Designing a minibinder against ribonuclease H

Target, ribonuclease H from Spirochaetota: MEKIIVYTDGGCWGNPGVGGWACVVIAEGEARELSGGEKLTTNNRMELTAAISALTAIYNTERFRNIPVLVNIDSQYVKNGITSWIHNWKKNGWKTAAKKPVLNQELWQKLDALNASLNVEWNWVKGHAGVEYNERCDQLCQMEMSKLK

Starting binder: SVEERRRLYEEIAEILDEIERGLQMILEGLDGIRSRLKRLAFAIRRAGLRSEEYERRIEEVERLIEEVLRRLAEVMALAEEFRRAFEAFEAAQ

Here is the predicted structure of the unmutated complex.
Amino acid sequence: MEKIIVYTDGGCWGNPGVGGWACVVIAEGEARELSGGEKLTTNNRMELTAAISALTAIYNTERFRNIPVLVNIDSQYVKNGITSWIHNWKKNGWKTAAKKPVLNQELWQKLDALNASLNVEWNWVKGHAGVEYNERCDQLCQMEMSKLK
Amino acid sequence: SVEERRRLYEEIAEILDEIERGLQMILEGLDGIRSRLKRLAFAIRRAGLRSEEYERRIEEVERLIEEVLRRLAEVMALAEEFRRAFEAFEAAQ
């Protein structure tokens, strides 16, 4: 069974500030690059956007919907949300203890829906990763941010 | 009174929300630092310098981040414990 392989990266020059996101989606022996930027955002939002954009592209390609997807992620924020926080958020109707919307709720809801609609495996990458694709994602992020400076 | 207890629970919930938002902002900063250290490692490698020592130090920072996250999770669990207590209190009304 051939998996679709995803690498993501997000970055931001300030917090908040000019940000960029990128991903590489490897399917059917081909690598597809996606990237974008925002003039005023945060690092966390860019990390989420990178993952969302990759999974959205996969979901929009009908033949990929039942193919296992391996997402290589190195964001602690995304890891903790996916593995822990999201369970309570969903149970509590996406409200905090004080009944306020969860921070970045709209992005988390998109990611959760995509995660549920596809066969996704999250691989937490420590220290080292596929150097070629990690560097490419970083390059794309920097390019996008430079465009918006 | 019941109303006084409700007001106190609501105040505690607001404080826990502020702590949780602060914890998420700290995590964002840690991810930002990790990203910049990765870019530094790439730049050092491209300059033809040995990056092994810097990579090892980056891994040490990542382990410290994991420990911080574990301890922060204990604080966030308190918020969930409060939520359950508050729901039980409301159900008894």

All structures and binding effects here are computed, not measured.

1. Problem: With the starting binder as the baseline, what is the call on Ala13Lys with Met76Leu: keep, cut or indifferent? Solution: Cut; predicted binding worsens. In the baseline, Ala13 on the binder's first helix rests against target Ala97, and Met76 on its second helix meets target Trp85. The mutant cannot be placed reliably, so its contacts are unknown. Lysine may crowd a spot that suits a small side chain.

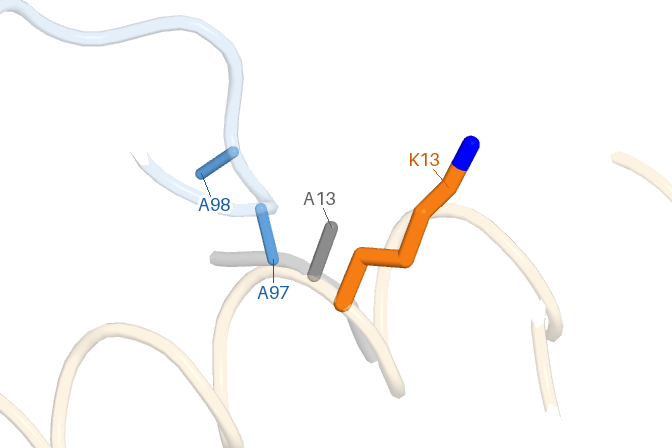
Ala13Lys beside target Ala97 and Ala98, with the old side chain gray, the new one orange and target residues blue. The close-ups each come from a single predicted structure, whose polar contacts are dashed; the text follows the consensus of the predictions, so the two can differ.

2. Problem: How does Ala13Lys with Asp31His affect binding strength? Solution: Predicted strength decreases, and the baseline stays. Binder Asp31, on the first helix, hydrogen-bonds to target Ser75 and the backbone of Gln76 and Tyr77. No dependable arrangement emerges for the mutant. Histidine may be too bulky there, although Ala13Lys, shared with the previous mutant, could also be responsible.

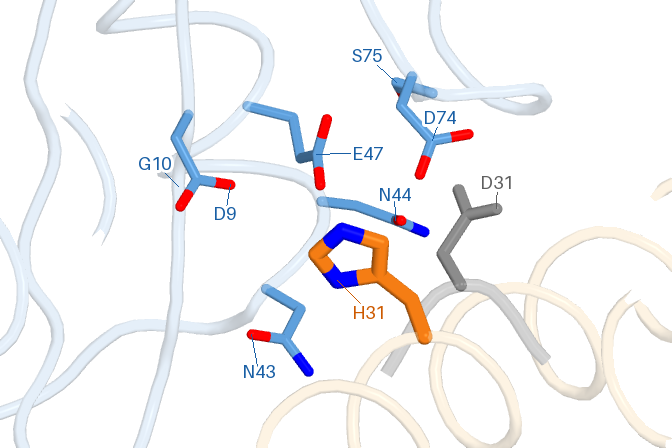
Asp31His among target Asn43, Asn44, Asp74 and Ser75.

3. Problem: Does binding rise after Arg39Tyr with Glu80His? Solution: No, it is predicted to fall. Binder Arg39, on the first helix, forms a salt bridge with target Asp138 and a hydrogen bond with Gln142, while binder Glu80, on the second, only grazes target Asn88. Tyrosine cannot supply that salt bridge, but the mutant's placement is too uncertain to establish a cause.

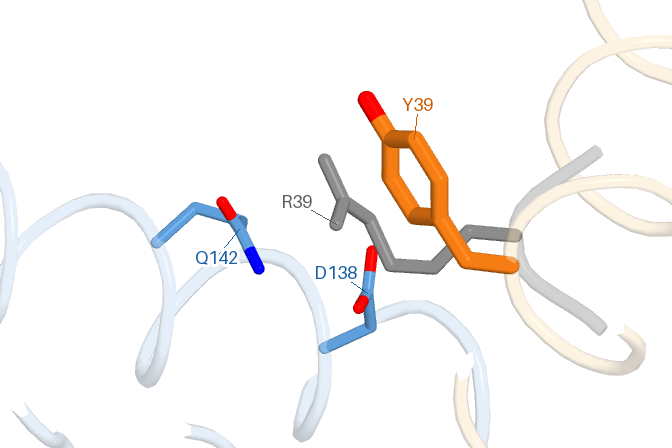
Arg39Tyr laid onto the baseline pose, beside target Asp138 and Gln142.

4. Problem: Does Glu28Lys with Arg36Gln weaken or strengthen the binder's grip? Solution: It weakens the modelled grip. Binder Glu28, on the first helix, hydrogen-bonds to target Thr42 and the backbone of Asn43 and Asn44; binder Arg36 bonds to the backbone of target Cys12. The mutant has no trustworthy pose. Lysine cannot accept hydrogen bonds as a carboxylate does, which plausibly contributes.

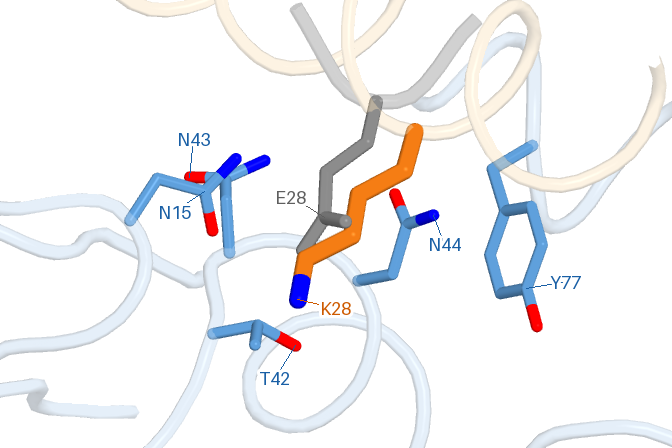
Glu28Lys laid onto the baseline pose, near target Asn15, Thr42, Asn43 and Asn44.

5. Problem: Is Leu27Asn with Arg36Thr better than the baseline, worse or the same? Solution: Worse, by prediction. Binder Leu27, on the first helix, lies against target Gln76, Tyr77 and Trp85, a largely aromatic patch that probably suits polar asparagine poorly. Threonine may also fall short of target Cys12. Both ideas are tentative, since the mutant's position is unresolved.

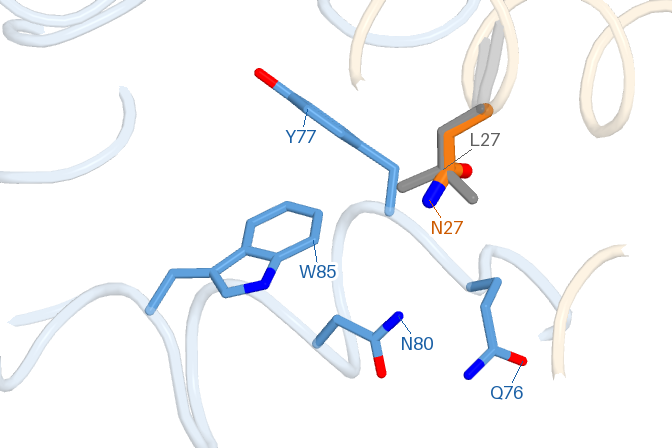
Leu27Asn near target Gln76, Tyr77 and Trp85.

6. Problem: Keep, cut or indifferent for Leu27Val with Glu28Tyr? Solution: Cut; computed binding worsens, and no convincing complex forms. Valine has less reach toward the target's aromatic patch, and tyrosine removes the carboxylate that engages target Thr42, Asn43 and Asn44. Either substitution could account for the loss.

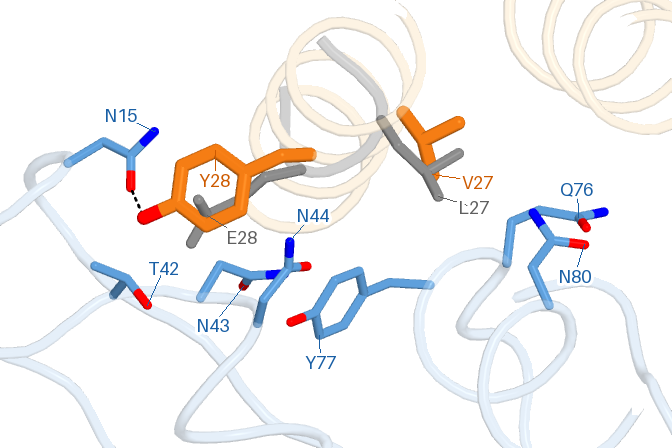
Glu28Tyr and Leu27Val near target Thr42, Asn43, Asn44, Gln76 and Tyr77.

7. Problem: What is the impact of Phe42Leu with Glu80Asp on binding strength? Solution: Predicted strength is essentially unaffected, so neither is carried forward. Leucine, late in the first helix, preserves phenylalanine's contact with target Glu135. Binder Asp80 gains a hydrogen bond to target Asn88, while binder Leu27 loses touch with target Gln76 and Tyr77. These changes may offset each other, and an aromatic ring seems optional at position 42.

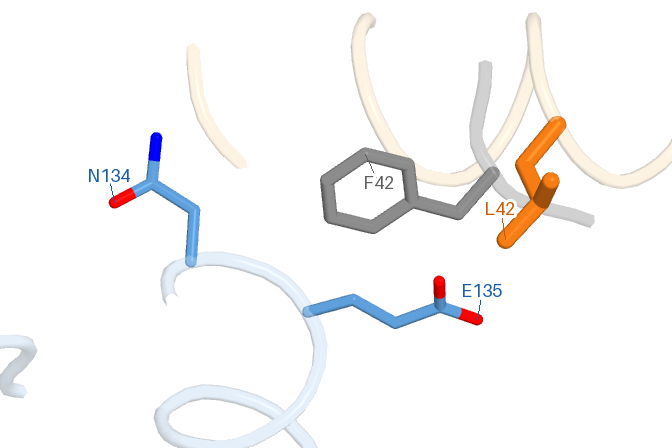
Phe42Leu beside target Asn134 and Glu135.

8. Problem: Does binding rise after Arg39Lys with Glu66Ile? Solution: No, modelled binding falls. Lysine retains the charge but may not reproduce arginine's bonds to target Asp138 and Gln142. Binder Glu66, on the second helix, only brushes target Gln76, Trp124 and Lys126. Without a reliable mutant structure, the contacts leave this result unexplained.

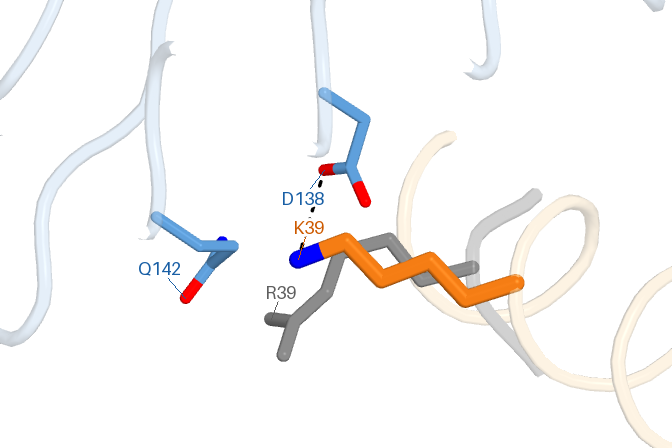
Arg39Lys beside target Asp138 and Gln142.

9. Problem: Does Asp31Phe with Glu62Met tighten or loosen the grip? Solution: It greatly loosens the predicted grip, leaving no credible placement. Binder Glu62, on the second helix, has only marginal contact with target Lys126 and Gly127. Suspicion therefore falls more on phenylalanine, a large ring unable to replace aspartate's hydrogen bonds around target Ser75.

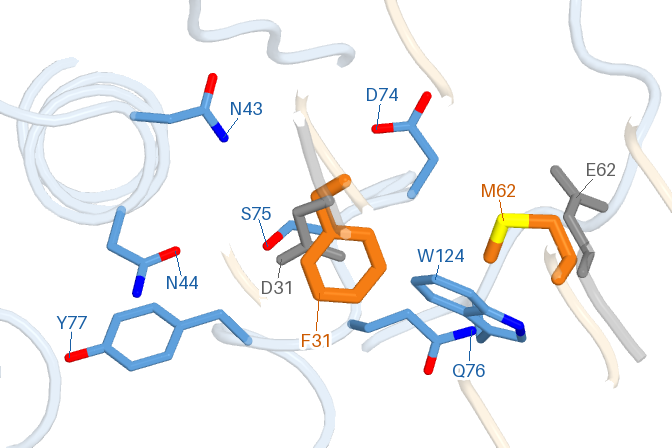
Asp31Phe and Glu62Met laid onto the baseline pose, with target Asn44, Ser75, Gln76 and Trp124.

10. Problem: Is Glu20Pro with Glu28Arg better, worse or the same? Solution: Far worse in the prediction, with the binding arrangement undetermined. Binder Glu20 hardly reaches target Trp89, but proline could distort the first helix. Arginine reverses the charge facing target Thr42, Asn43 and Asn44. Like the lysine and tyrosine mutants, this suggests that binder Glu28 matters, without isolating it.

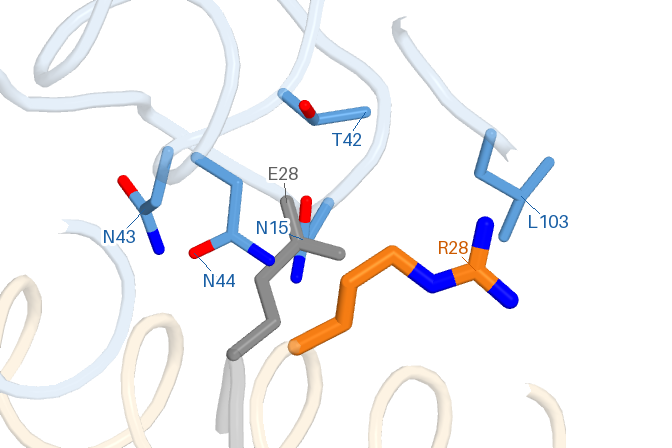
Glu28Arg near target Asn15, Thr42, Asn43, Asn44 and Leu103.

11. Problem: What is the call on Ile26Ala with Asp31Asn: keep, cut or indifferent? Solution: Keep; predicted binding improves greatly, and this mutant becomes the baseline. Binder position 26, on the first helix, has no persistent target contact before or after. Asn31 trades aspartate's bonds around target Ser75 for a hydrogen bond to target Asn44, to which binder Glu28 also gains a bond. Binder Leu16 now meets target Ala97, binder Gln24 moves from target Trp85 to Leu103, and binder Leu27 leaves target Gln76 and Trp85. A compact, neutral amide may suit this polar site better than a charge or a ring, though Ile26Ala could contribute indirectly.

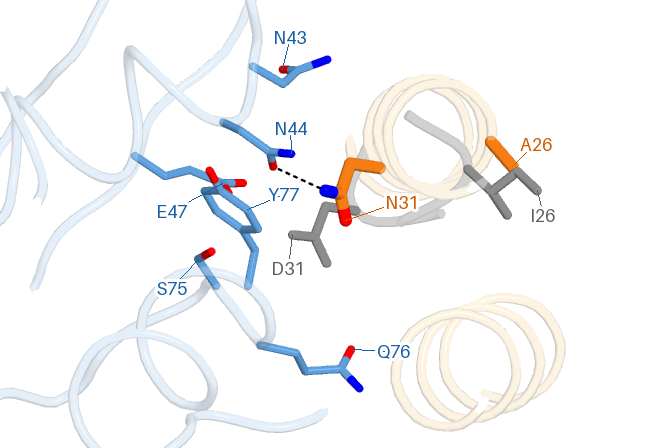
Asp31Asn and Ile26Ala, with target Asn43, Asn44, Glu47 and Ser75.

12. Problem: How does Arg34Tyr with Arg39Asn affect binding strength? Solution: Computed strength is about the same, and the baseline stands. Binder Arg34, on the first helix, has a salt bridge and a backbone hydrogen bond with target Asp74; tyrosine bonds to the backbone of target Gly127 instead. Binder Asn39 gives up arginine's bond to target Gln142, while binder Asn31 gains contact with target Asn43. Neither arginine appears indispensable in this baseline.

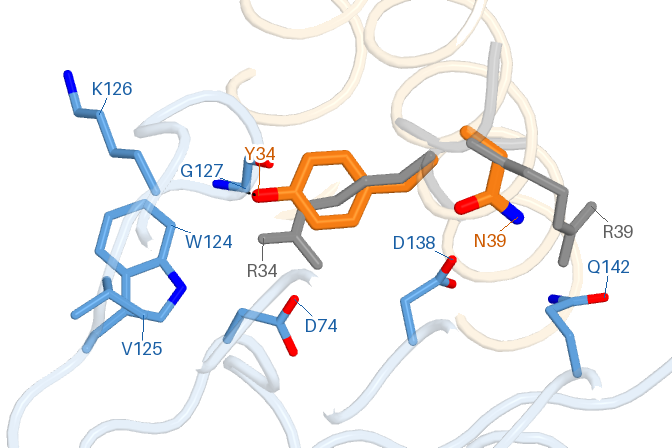
Arg34Tyr and Arg39Asn, with target Asp74, Gly127, Asp138 and Gln142.

13. Problem: Does binding rise after Arg34Lys with Arg39Ser? Solution: Yes, it is predicted to rise, and both substitutions join the baseline. Binder Lys34 keeps the bond to the backbone of target Asp74 but not the salt bridge. Binder Ser39 hydrogen-bonds to target Asp138, whereas arginine bonded to Gln142. Elsewhere, binder Lys38 gains a salt bridge to target Asp9, binder Asn31 meets target Asn43, and the backbone of binder Glu62 bonds to target Gln76, although binder Asp17 loses its packing against target Thr96. Shorter side chains may let the helices settle more favorably, but the credit cannot be divided.

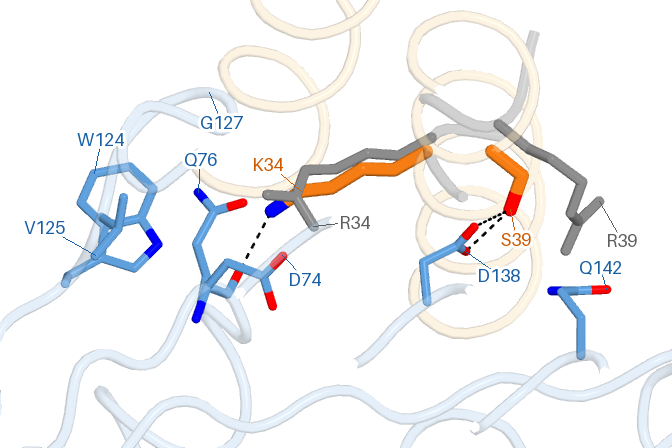
Arg34Lys and Arg39Ser, with target Asp74, Gln76, Asp138 and Gln142.

14. Problem: Does Glu55Lys with Ile58Val weaken or strengthen the grip? Solution: It sharply weakens the predicted grip. On the binder's second helix, Glu55 skims target His128 and Ile58 sits against target Gly127. The mutant cannot be positioned with confidence. Valine may be too short to reach that loop, or the charge reversal may be unfavorable.

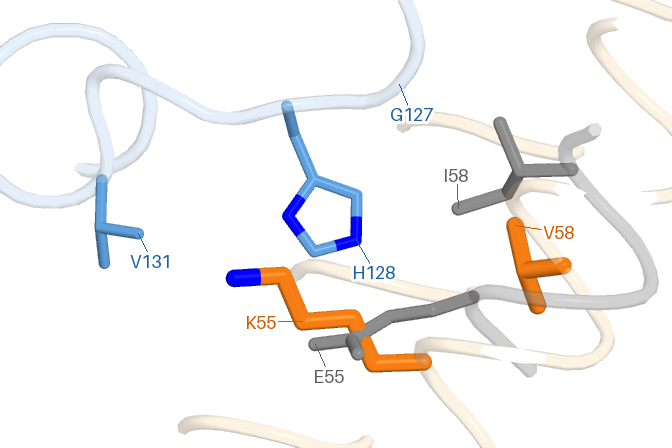
Ile58Val and Glu55Lys laid onto the baseline pose, near target Gly127, His128 and Val131.

15. Problem: Is Phe42Ala with Arg83Lys better than the baseline, worse or the same? Solution: Far worse, as computed. Binder Phe42 covers target Asn134, Glu135 and Asp138, whereas alanine makes no lasting contact. Binder Lys83, on the second helix, retains arginine's contact with target Asn92. New contacts appear with target Ala98 and Trp13, but binder Glu66 loses its hydrogen bond to target Gln76, and binder Glu90 its salt bridge to target Lys99. Lost bulk at position 42 is the likelier cause, consistent with leucine being tolerated earlier.

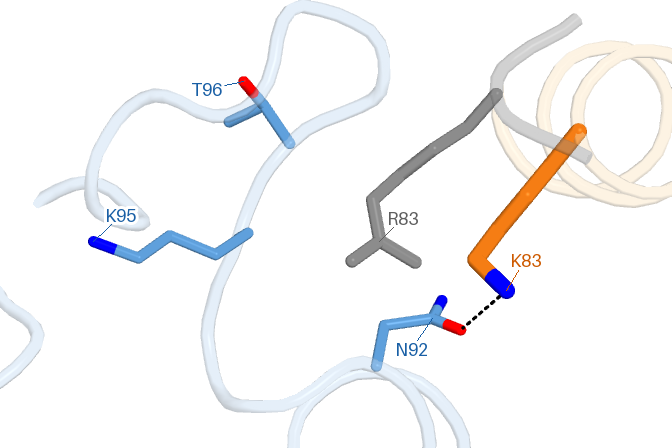
Arg83Lys near target Asn92, Lys95 and Thr96.

The best design is mutant 13, which carries Ile26Ala, Asp31Asn, Arg34Lys and Arg39Ser and is predicted to bind far better than the starting binder.

Final binder: SVEERRRLYEEIAEILDEIERGLQMALEGLNGIKSRLKSLAFAIRRAGLRSEEYERRIEEVERLIEEVLRRLAEVMALAEEFRRAFEAFEAAQ

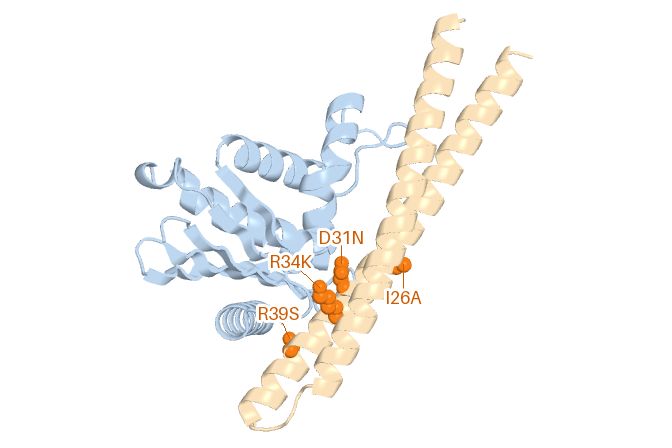
The final complex, with the target pale blue, the binder pale orange and side chains that differ from the start as orange spheres.

The predictions favor a polar center on the binder's first helix: glutamate at 28 and a small neutral amide at 31, facing the target's Thr42 to Asn44 stretch. They favor lysines at binder positions 34 and 38 beside target Asp74, the latter also reaching Asp9. Serine at 39, paired with Lys34, suits target Asp138, and a sizeable hydrophobic side chain at 42 suits the target helix around Glu135.

Around that center, the confidently modelled final interface places binder Ala13 and Asp17 against the target's Thr96 to Ala98 loop, binder Leu27 against target Tyr77, binder Ile58 against target Gly127, and binder Leu69, Leu72 and Met76 against target Trp85.

In the binder, the predictions discourage lysine at 13, proline at 20, replacing Glu28, rings at 31, and trimming the hydrophobic side chains at 27 and 58 or cutting Phe42 to alanine. Because every substitution comes with a partner, these preferences for individual positions remain inferences.